# Substitutions on a Nanobody Against a Streptococcal DUF1700 Domain

The target is a DUF1700 domain-containing protein from *Streptococcus equi*, and the binder is a nanobody of 119 residues. Both chains are numbered sequentially from their first residue.

Target sequence: MTKQDFLDKLKQQINHLPQKDYQEIIDHFTEYFDEAGPDHEQAILKELGNPEDIAKELLKALDLPEKNRRR

Starting binder sequence: QVQLVESGGGLVQAGGSLRLSCTASGRTSGIFEMAWFRQAPGKEREFLATVRWSSGRTYYMDSVKGRFTISRDKGKNTVYLQMDSLKPEDTAVYYCTALNLDPGIEQYWGQGTQVTVSS

Predicted complex (target, then binder):
Amino acid sequence: MTKQDFLDKLKQQINHLPQKDYQEIIDHFTEYFDEAGPDHEQAILKELGNPEDIAKELLKALDLPEKNRRR
Amino acid sequence: QVQLVESGGGLVQAGGSLRLSCTASGRTSGIFEMAWFRQAPGKEREFLATVRWSSGRTYYMDSVKGRFTISRDKGKNTVYLQMDSLKPEDTAVYYCTALNLDPGIEQYWGQGTQVTVSS
Repeated sequence: MTKQDFLDKLKQQINHLPQKDYQEIIDHFTEYFDEAGPDHEQAILKELGNPEDIAKELLKALDLPEKNRRR
Repeated sequence: QVQLVESGGGLVQAGGSLRLSCTASGRTSGIFEMAWFRQAPGKEREFLATVRWSSGRTYYMDSVKGRFTISRDKGKNTVYLQMDSLKPEDTAVYYCTALNLDPGIEQYWGQGTQVTVSS
């Protein structure tokens, strides 16, 4: 799995979010990879794991019942 | 690992103001957003406001919108809650939280700071 494969799969899982939320999430992970550099890419991918699982946990963390229901 | 320390709580008369601060330390590079919650005795914890760390975008619950202002200073790793027009029903322990996305998704909580609003 490459950095781009991870980001592409993450995008597929969160493309239903409002554009600003979507972009902020993608920018966050892109910055994480960029700051670590290419030599650490595989270590980060291994640490993050499956992008579908990350998306599920992220949506749960951002989708607090009170917060989400009032958007 | 991220540690959060709140400060600025205390006793204030109704109609008054307080400013809470929360400073993050440790592995703070992964912070995606910070937020404030509160919990009054015998009640469930209540979400109040959040700020996206990079963009500065904010969101408020209706119960505090117009009275509370969340802000952040990235250079100090600090989030603030300015509380104006305080009411006795705002009496609670106030908690700072941070949602960190690196390396995994973790939500961190401070120990809380007491705010007491007297009538």

The binder covers a mostly helical surface of the target with two characters. One part is acidic, with target Asp21 and Glu24 beside Lys20. The other is greasy, formed by target Ile25, Leu58, Ala61 and Leu62, with His28, Phe29 and Tyr32 nearby. A basic tail, including target Arg70 and Arg71, lies at the edge.

In the starting design, CDR1 residue Phe32 rests against target Glu24, Ile25, His28 and Leu62. CDR2 residues Arg52 and Arg57 form salt bridges with target Asp21 and Glu24, and Ser55 hydrogen-bonds to Glu24. From CDR3, Leu99 meets target Ala61, Leu101 meets His28, Phe29 and Leu58, Asp102 hydrogen-bonds to His28, Pro103 touches Glu47, and Ile105 covers Glu57 and Leu58.

All structures and outcomes here are computed: a structure prediction model's score for the interface, not a laboratory assay, decides whether a candidate counts as better or worse. Each candidate is compared with the template, the best design so far.

## S29G/L99I/I105V/Q107E

This candidate changes one CDR1 residue, Ser29, and three in CDR3: Leu99, Ile105 and Gln107. It is a better predicted binder than the starting design and becomes the template, carrying all four substitutions forward.

Ile99 keeps the contact with target Ala61 and adds Leu62, while Val105 still covers Glu57 and Leu58. Glu107 forms a salt bridge with target Arg71, where Gln107 had no steady partner. Residue 29 touches nothing before or after. The opposite charges of Glu107 and Arg71 plausibly help, but the pose also shifts and the four changes cannot be separated.

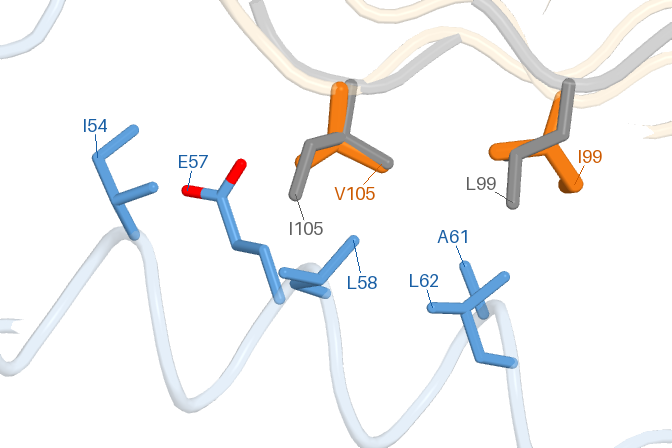
L99I and I105V beside target Ile54, Glu57, Leu58, Ala61 and Leu62, with the old side chains gray, the new ones orange and the target blue. Only one of the repeated predictions is pictured each time, with dashes for its possible hydrogen bonds; a bond that most other predictions lack is treated as absent in the text.

## T50Q/R52L/R57Y/P103E

Three substitutions fall in or beside CDR2, at Thr50, Arg52 and Arg57, and one in CDR3, at Pro103. Computed binding goes down by a large margin, and the template stands.

Arg52 and Arg57 both bridge target Asp21 and Glu24. Leu52 still lies on Glu24 and Tyr57 on Lys20, but neither can form a salt bridge. Pro103, which in the template nestles among target Tyr32, Ile44, Glu47 and Leu48, gives way to a glutamate near the like-charged Glu47. Gln50 does gain a hydrogen bond to target Lys67. The likeliest reading is that lost and mismatched charges outweigh that gain, though no single change can be blamed.

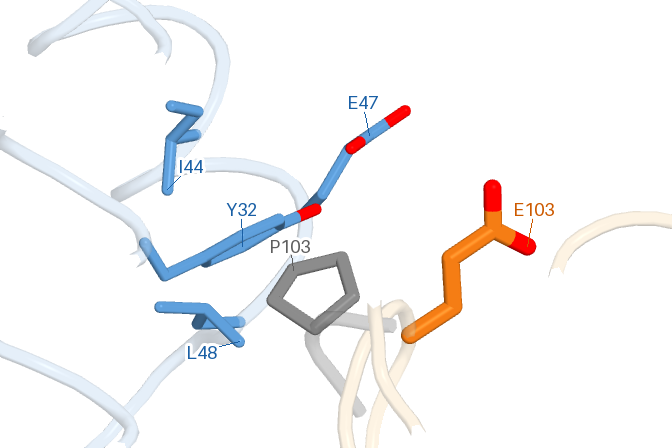
P103E beside target Tyr32, Ile44, Glu47 and Leu48.

## F32R

Here the CDR1 phenylalanine that sits against target Glu24, Ile25, His28 and Leu62 becomes arginine. The candidate ranks far worse, so Phe32 stays.

The model no longer settles on a reliable placement, leaving no new contacts to interpret. A plausible cause is the swap of an aromatic ring for a charged chain beside greasy Ile25 and Leu62.

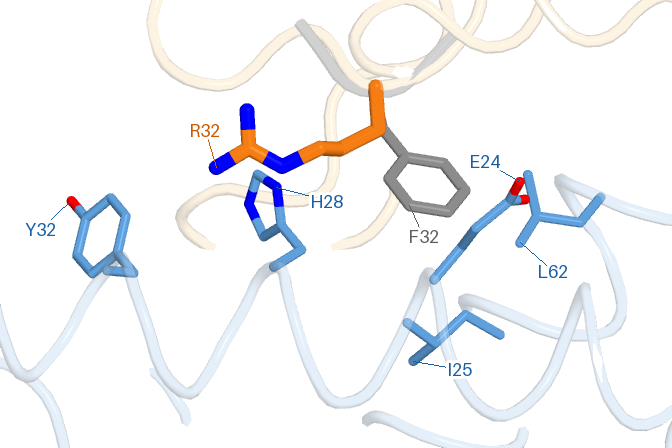
F32R, laid onto the earlier design's pose, near target Glu24, Ile25, His28, Tyr32 and Leu62.

## Y59I

Tyr59, at the end of CDR2, is replaced by isoleucine. The candidate ranks about level with the template, which is kept unchanged.

Tyr59 makes only marginal contact with target Glu66, and Ile59 only marginal contact with Arg71. The pose shifts, and two contacts elsewhere disappear: Glu33 against target Leu62, and the Arg45 side chain's hydrogen bond to the backbone of Arg71. Since the ranking hardly moves, the position seems to carry little of the predicted binding in this template.

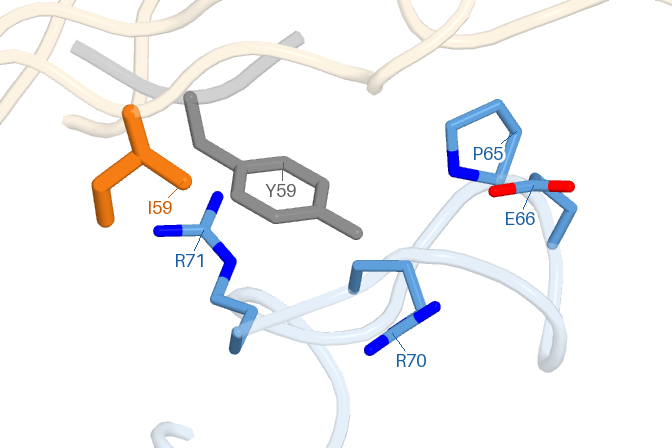
Y59I near target Pro65, Glu66, Arg70 and Arg71.

## G30D

Gly30 in CDR1, which just grazes target His28, becomes aspartate. This is a far poorer predicted binder, and glycine is retained.

Asp30 actually gains a contact, lying against target Tyr32. The pose shifts and Arg45 loses its hydrogen bond to the backbone of Arg71, but Y59I loses the same bond at no clear cost. The contacts therefore do not explain the size of the drop. All that can be said is that a charged side chain, where there was none, appears unwelcome here.

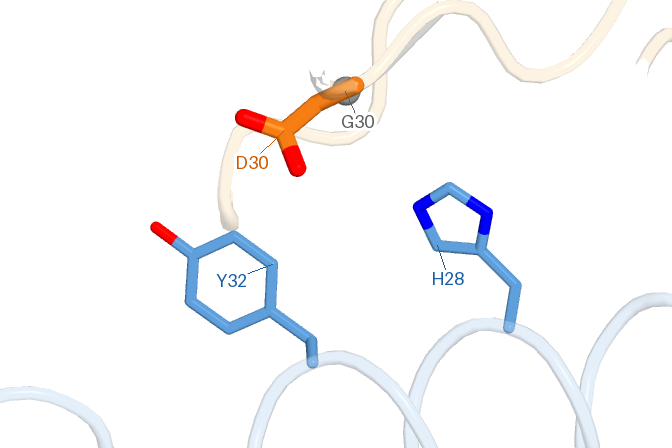
G30D near target His28 and Tyr32.

## F32I

Phe32 is tested again, this time as isoleucine, which is greasy but not aromatic. Computed binding goes down sharply, and the template does not change.

Ile32 still reaches target Ile25 and Leu62 but no longer touches Glu24 or His28. As the pose shifts, Leu101 leaves target Leu58 and Asp102 loses its hydrogen bond to Tyr32. Isoleucine's smaller, non-aromatic side chain probably fills the site less completely than phenylalanine does.

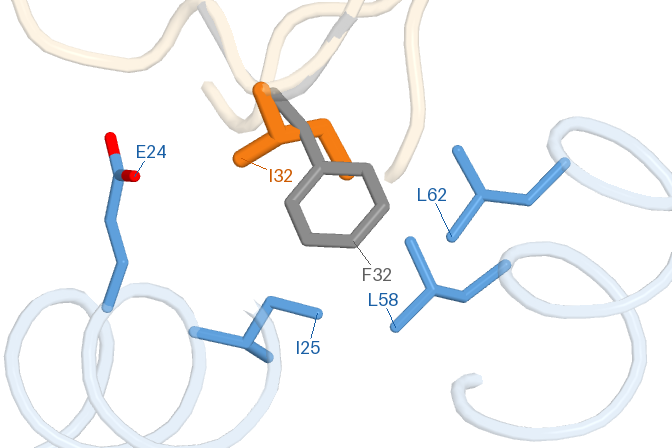
F32I near target Glu24, Ile25, Leu58 and Leu62, with the old binder laid onto the new pose.

## E33L/S55L/P103N

One substitution is made in each CDR: Glu33 in CDR1, Ser55 in CDR2 and Pro103 in CDR3. The result ranks far worse than the template, and none of the three is adopted.

In the template, Glu33 lies against target Leu62, Ser55 hydrogen-bonds to Glu24, and Pro103 sits among Tyr32, Ile44, Glu47 and Leu48. With the changes, the predicted placement is too uncertain to read. Leucine cannot replace the side-chain hydrogen bond of Ser55, which may contribute, but the three effects remain tangled.

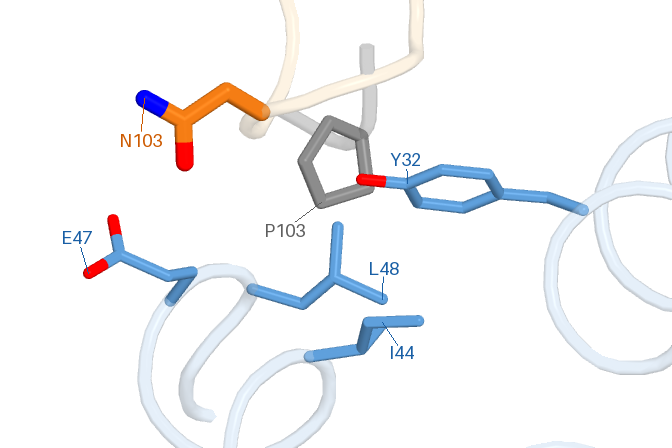
P103N near target Tyr32, Ile44, Glu47 and Leu48.

## F32L

Leucine now takes the place of Phe32. Once more the candidate is a far poorer predicted binder, and phenylalanine remains in the template.

No trustworthy pose emerges, so the fate of the contacts with target Glu24, Ile25, His28 and Leu62 is unknown. Leucine is about as greasy as isoleucine and likewise lacks a ring. Together with F32R and F32I, this suggests that the position needs an aromatic side chain, not merely a hydrophobic one.

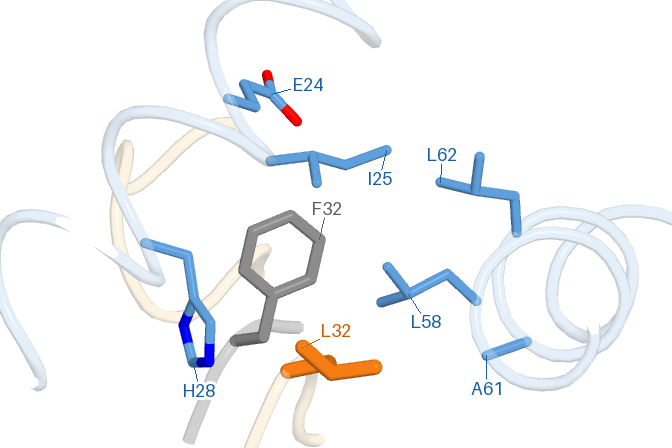
F32L near target Glu24, Ile25, His28, Leu58, Ala61 and Leu62.

## R27A/R52Q/Y59F/L101Y

Four positions change: Arg27 in CDR1, Arg52 and Tyr59 in CDR2, and Leu101 in CDR3. Computed binding goes down by a wide margin, and the template holds.

Arg27 and Tyr59 have only marginal target contacts to lose. The other two have more at stake: Arg52 bridges target Asp21 and Glu24, and Leu101 lies against His28, Phe29 and Leu58 while its backbone hydrogen-bonds to His28. Losing the positive charge at 52 is a reasonable suspect, but the model gives no dependable pose and the substitutions are not isolated.

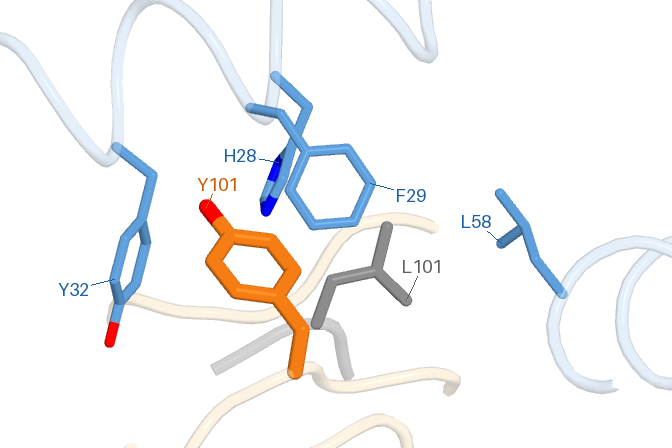
L101Y, laid onto the earlier design's pose, near target His28, Phe29, Tyr32 and Leu58.

## P103N/G104W/V105F

Three neighbors in CDR3 change together, two of them to large aromatic residues. The candidate ranks far worse, and the template keeps Pro103, Gly104 and Val105.

New contacts do appear: Trp104 covers target Asp53, Ile54 and Glu57, and Phe105 adds Ile54 to Glu57 and Leu58. Yet Asn103 loses every steady contact of Pro103, and in the shifted pose Arg52 gives up its salt bridge with Glu24. Perhaps the added bulk pushes the binder away from a better arrangement. Either way, extra contact surface does not guarantee a better prediction.

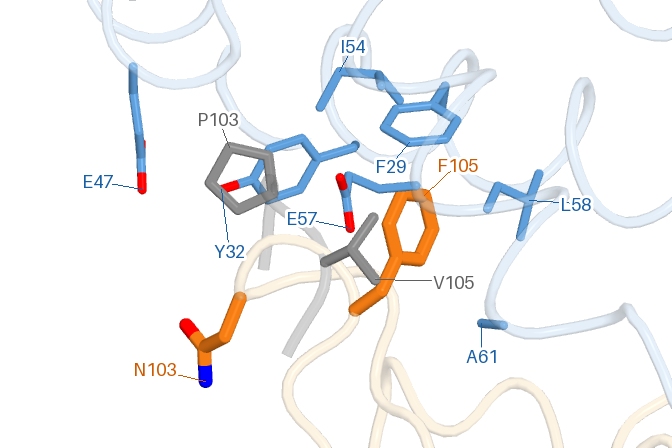
P103N and V105F near target Phe29, Tyr32, Glu47, Ile54, Glu57, Leu58 and Ala61.

## G30D/E33D/V105I

Two CDR1 residues, Gly30 and Glu33, change to aspartate, and CDR3 residue Val105 returns to the starting isoleucine. This is a much poorer predicted binder, so the template is unchanged.

The direct contacts look nearly intact. Asp33 still lies on target Leu62, Ile105 still covers Glu57 and Leu58, and Asp30 only brushes Tyr32. They do not account for the fall. G30D alone also ranks far worse, so it may be enough to explain this result, but E33D and V105I are not thereby cleared.

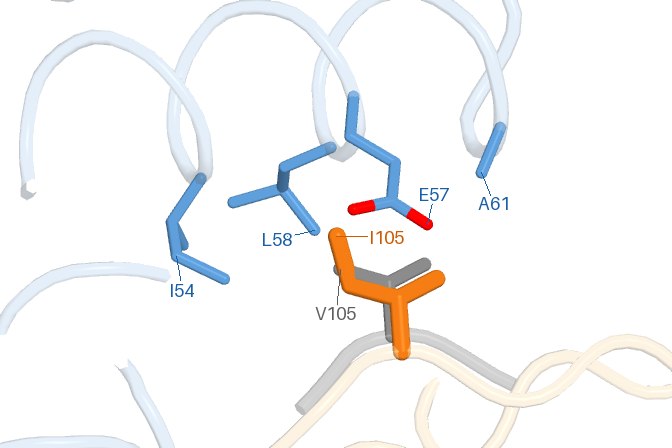
V105I near target Ile54, Glu57, Leu58 and Ala61.

## R57N/Y59Q/E107I

Arg57 and Tyr59 in CDR2 become polar, uncharged residues, and Glu107 in CDR3 becomes isoleucine. Computed binding drops heavily, and the template stays in place.

Asn57 loses both salt bridges, to target Asp21 and Glu24, along with the contact with Lys20. Ile107 gives up the salt bridge with Arg71 and rests on Ala61 instead. Tyr59 had little contact to lose. The missing charge pairs are the clearest deficit, but the pose also shifts and the shares of Arg57 and Glu107 cannot be told apart.

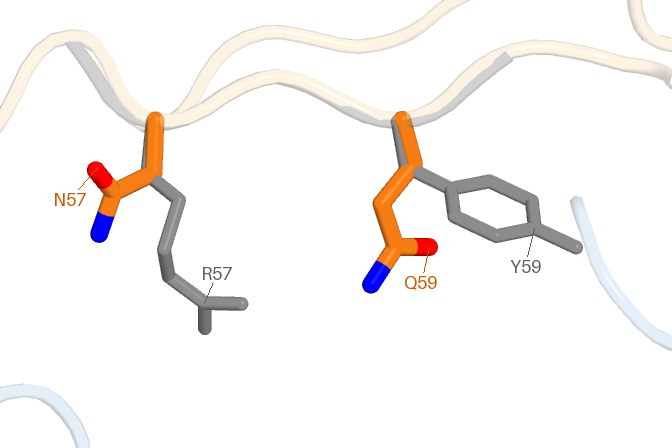
R57N and Y59Q, with the old binder laid onto the new pose and no target residue close enough to be drawn.

## Y59K/I99E/D102L/G104E

One CDR2 residue, Tyr59, and three CDR3 residues, Ile99, Asp102 and Gly104, are replaced. The candidate ranks far below the template, and none of these changes is kept.

Glu99 retains target Ala61 but loses Leu62. Leu102 lies against His28, Phe29, Tyr32 and Leu48, at the price of Asp102's hydrogen bond to Tyr32. Lys59 and Glu104 find no steady partner. A charged residue at 99 suits the greasy Ala61 and Leu62 poorly, which may matter, but the combination says nothing firm about D102L.

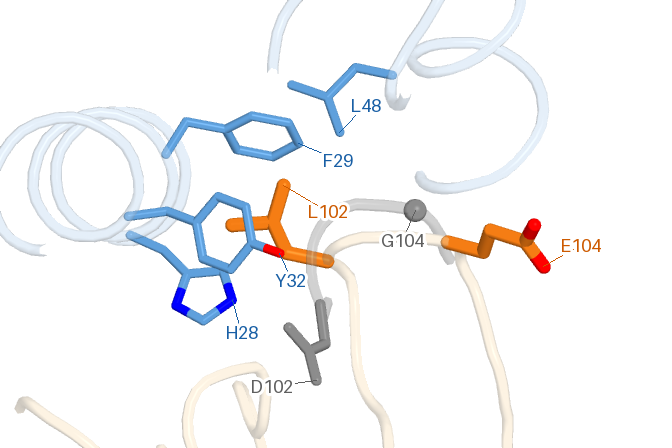
D102L and G104E near target His28, Phe29, Tyr32 and Leu48.

## G29S/E33A/I99L

Residues 29 and 99 return to their starting identities, serine and leucine, while Glu33 in CDR1 becomes alanine. The candidate ranks far worse, and the template retains Gly29, Glu33 and Ile99.

Leu99 touches the same target residues as Ile99, Ala61 and Leu62, and residue 29 still touches nothing. Ala33, with its short side chain, no longer reaches Leu62. Pro103 also loses Ile44 and Leu48. The loss at 33 is the most direct change, though it is not shown to be the cause.

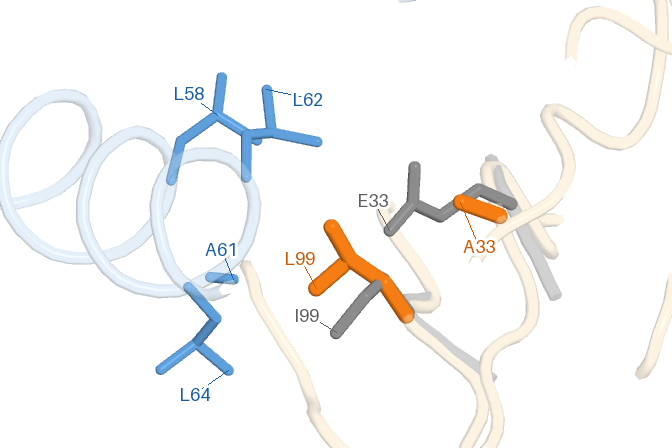
E33A and I99L near target Leu58, Ala61, Leu62 and Leu64.

## D102T

A single CDR3 substitution turns Asp102, which contacts target Tyr32 and hydrogen-bonds to it, into threonine. The candidate is a better predicted binder, and D102T joins the template.

Thr102 hydrogen-bonds to target His28 and lies against His28, Phe29 and Tyr32. The pose shifts: the backbone of Gly30 gains a hydrogen bond to His28, while that of Leu101 loses one. Threonine is uncharged yet still polar, which probably suits this aromatic neighborhood better than aspartate.

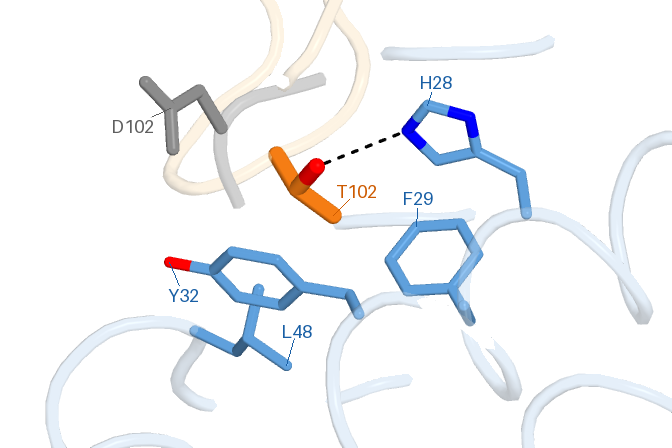
D102T near target His28, Phe29, Tyr32 and Leu48.

## M34Y/S54R/S55N

Met34 in CDR1 and two CDR2 neighbors, Ser54 and Ser55, change together. The result ranks better, so all three substitutions enter the template.

Arg54 forms a salt bridge with target Glu31 and also touches Asp27, where Ser54 had no steady contact. Asn55 preserves the hydrogen bond to Glu24 and the contact with it. Tyr34, like Met34, does not touch the target. A positive charge facing acidic residues is the plainest gain, but the improvement belongs to the trio until the changes are tested apart.

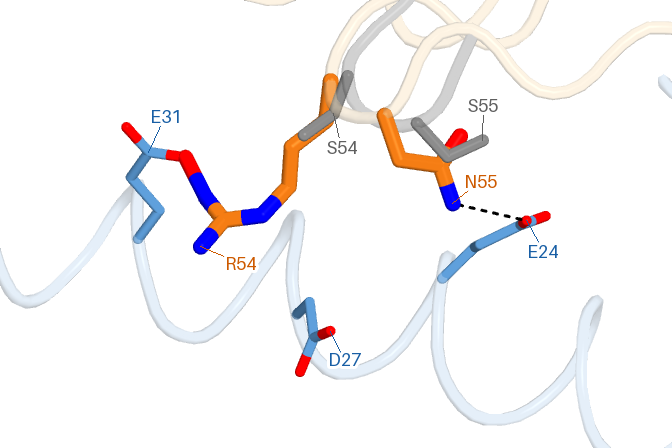
S54R and S55N near target Glu24, Asp27 and Glu31.

## F32I/N55G/R57Y/L101N

This candidate alters Phe32 in CDR1, Asn55 and Arg57 in CDR2, and Leu101 in CDR3. It is a far poorer predicted binder, and the template is unaltered.

All four residues have substantial contacts in the template: Phe32 with the greasy patch, Asn55 with target Glu24, Arg57 with Asp21 and Glu24, and Leu101 with His28 and Phe29. The model finds no convincing pose for the variant. F32I alone ranks far worse in the earlier template, so it may weigh heavily here, but the other three could contribute too.

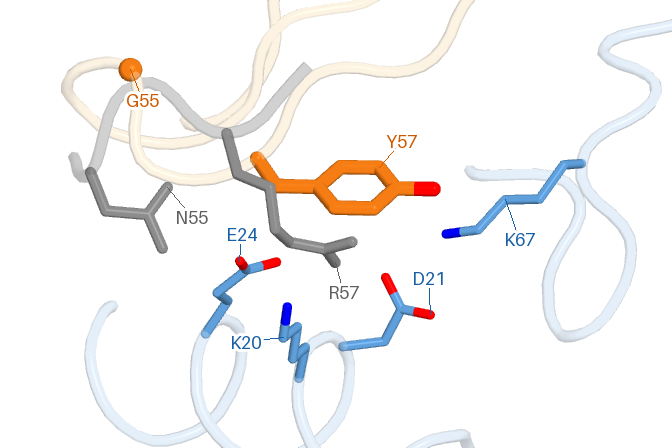
N55G and R57Y, laid onto the earlier design's pose, near target Lys20, Asp21, Glu24 and Lys67.

## T102E

Thr102 is exchanged for glutamate, which restores a negative charge at this CDR3 position. Computed binding goes down by a large amount, and threonine stays.

Glu102 keeps the hydrogen bond to target His28 and still touches His28 and Tyr32, but it loses Phe29 and Leu48. The backbone hydrogen bond from Gly30 to His28 also vanishes. Keeping one hydrogen bond is evidently not enough. As with Asp102, a negative charge seems a poor match for this largely aromatic and greasy pocket.

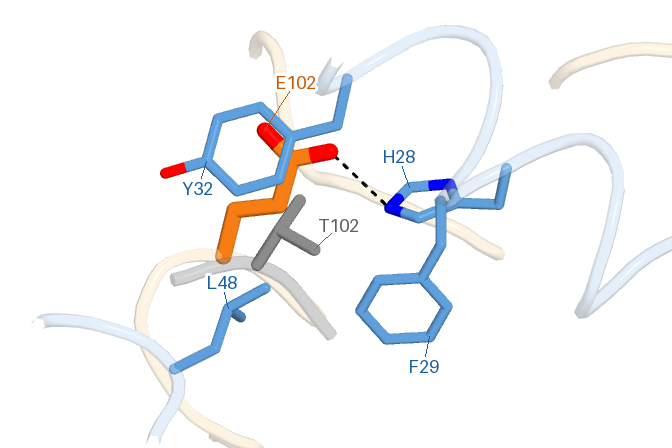
T102E near target His28, Phe29, Tyr32 and Leu48.

## R52L/R57F/E107L

Both CDR2 arginines, Arg52 and Arg57, become hydrophobic, as does Glu107 in CDR3. The candidate ranks far worse than the template, which keeps all three charged residues.

Leu52 still lies on target Glu24 and Phe57 on Lys20, but the salt bridges with Asp21 and Glu24 are gone. Arg52 also sits near the like-charged target Lys67 and Arg69, yet relieving that does not rescue the ranking. Leu107 gains Leu64. Losing two positive charges opposite acidic residues is the likeliest cause, although the three changes come together.

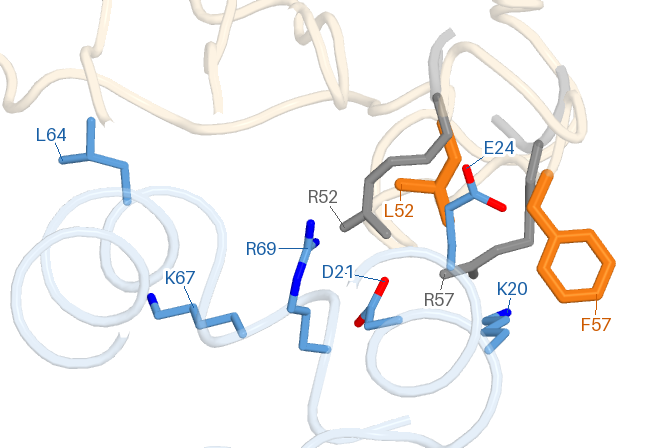
R52L and R57F near target Lys20, Asp21, Glu24, Leu64, Lys67 and Arg69.

## The Final Design

The overall best is the template that includes M34Y/S54R/S55N. Relative to the start it carries S29G, M34Y, S54R, S55N, L99I, D102T, I105V and Q107E. It ranks far better than the starting design, and its interface is modelled with confidence.

Final binder sequence: QVQLVESGGGLVQAGGSLRLSCTASGRTGGIFEYAWFRQAPGKEREFLATVRWRNGRTYYMDSVKGRFTISRDKGKNTVYLQMDSLKPEDTAVYYCTAINLTPGVEEYWGQGTQVTVSS

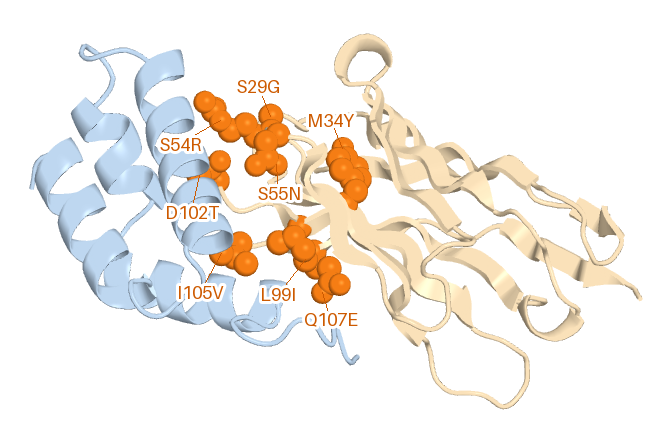
The whole final complex, with the target pale blue, the binder pale orange and the side chains that differ from the start shown as orange spheres.

## What This Target Wants from a Binder

The predictions favor a binder that matches two surfaces at once. Against the greasy one, position 32 calls for phenylalanine. Arginine, isoleucine and leucine each fail there alone, so neither charge nor plain hydrophobicity substitutes for the ring. Ile99, Leu101 and Val105 supply further hydrophobic cover over target Ala61, Leu62, Phe29 and Leu58. Their replacements were tried only in combinations, so the exact preference at each is less certain.

Against the acidic surface, the predictions favor arginine at 52 and 57, paired with target Asp21 and Glu24. Every candidate that removes either one ranks far worse, though always alongside other changes. Arg54, facing Asp27 and Glu31, and Asn55, bonded to Glu24, arrive in a favorable trio and deserve separate tests.

Position 102 wants a small, uncharged, polar side chain: threonine outranks both aspartate and glutamate in single substitutions. Position 30 favors glycine over aspartate. Pro103 and Glu33 look worth keeping, on evidence from combinations only, while position 59 tolerates isoleucine in an earlier template.

What to avoid follows from this: negative charge at positions 30 and 102, loss of the arginines facing the acidic helix, and loss of the aromatic ring at 32. Large residues added at 104 and 105 bring new contacts but no predicted benefit in the one combination that tries them. Contacts are best judged by their chemical fit and by the pose they support, not by their number.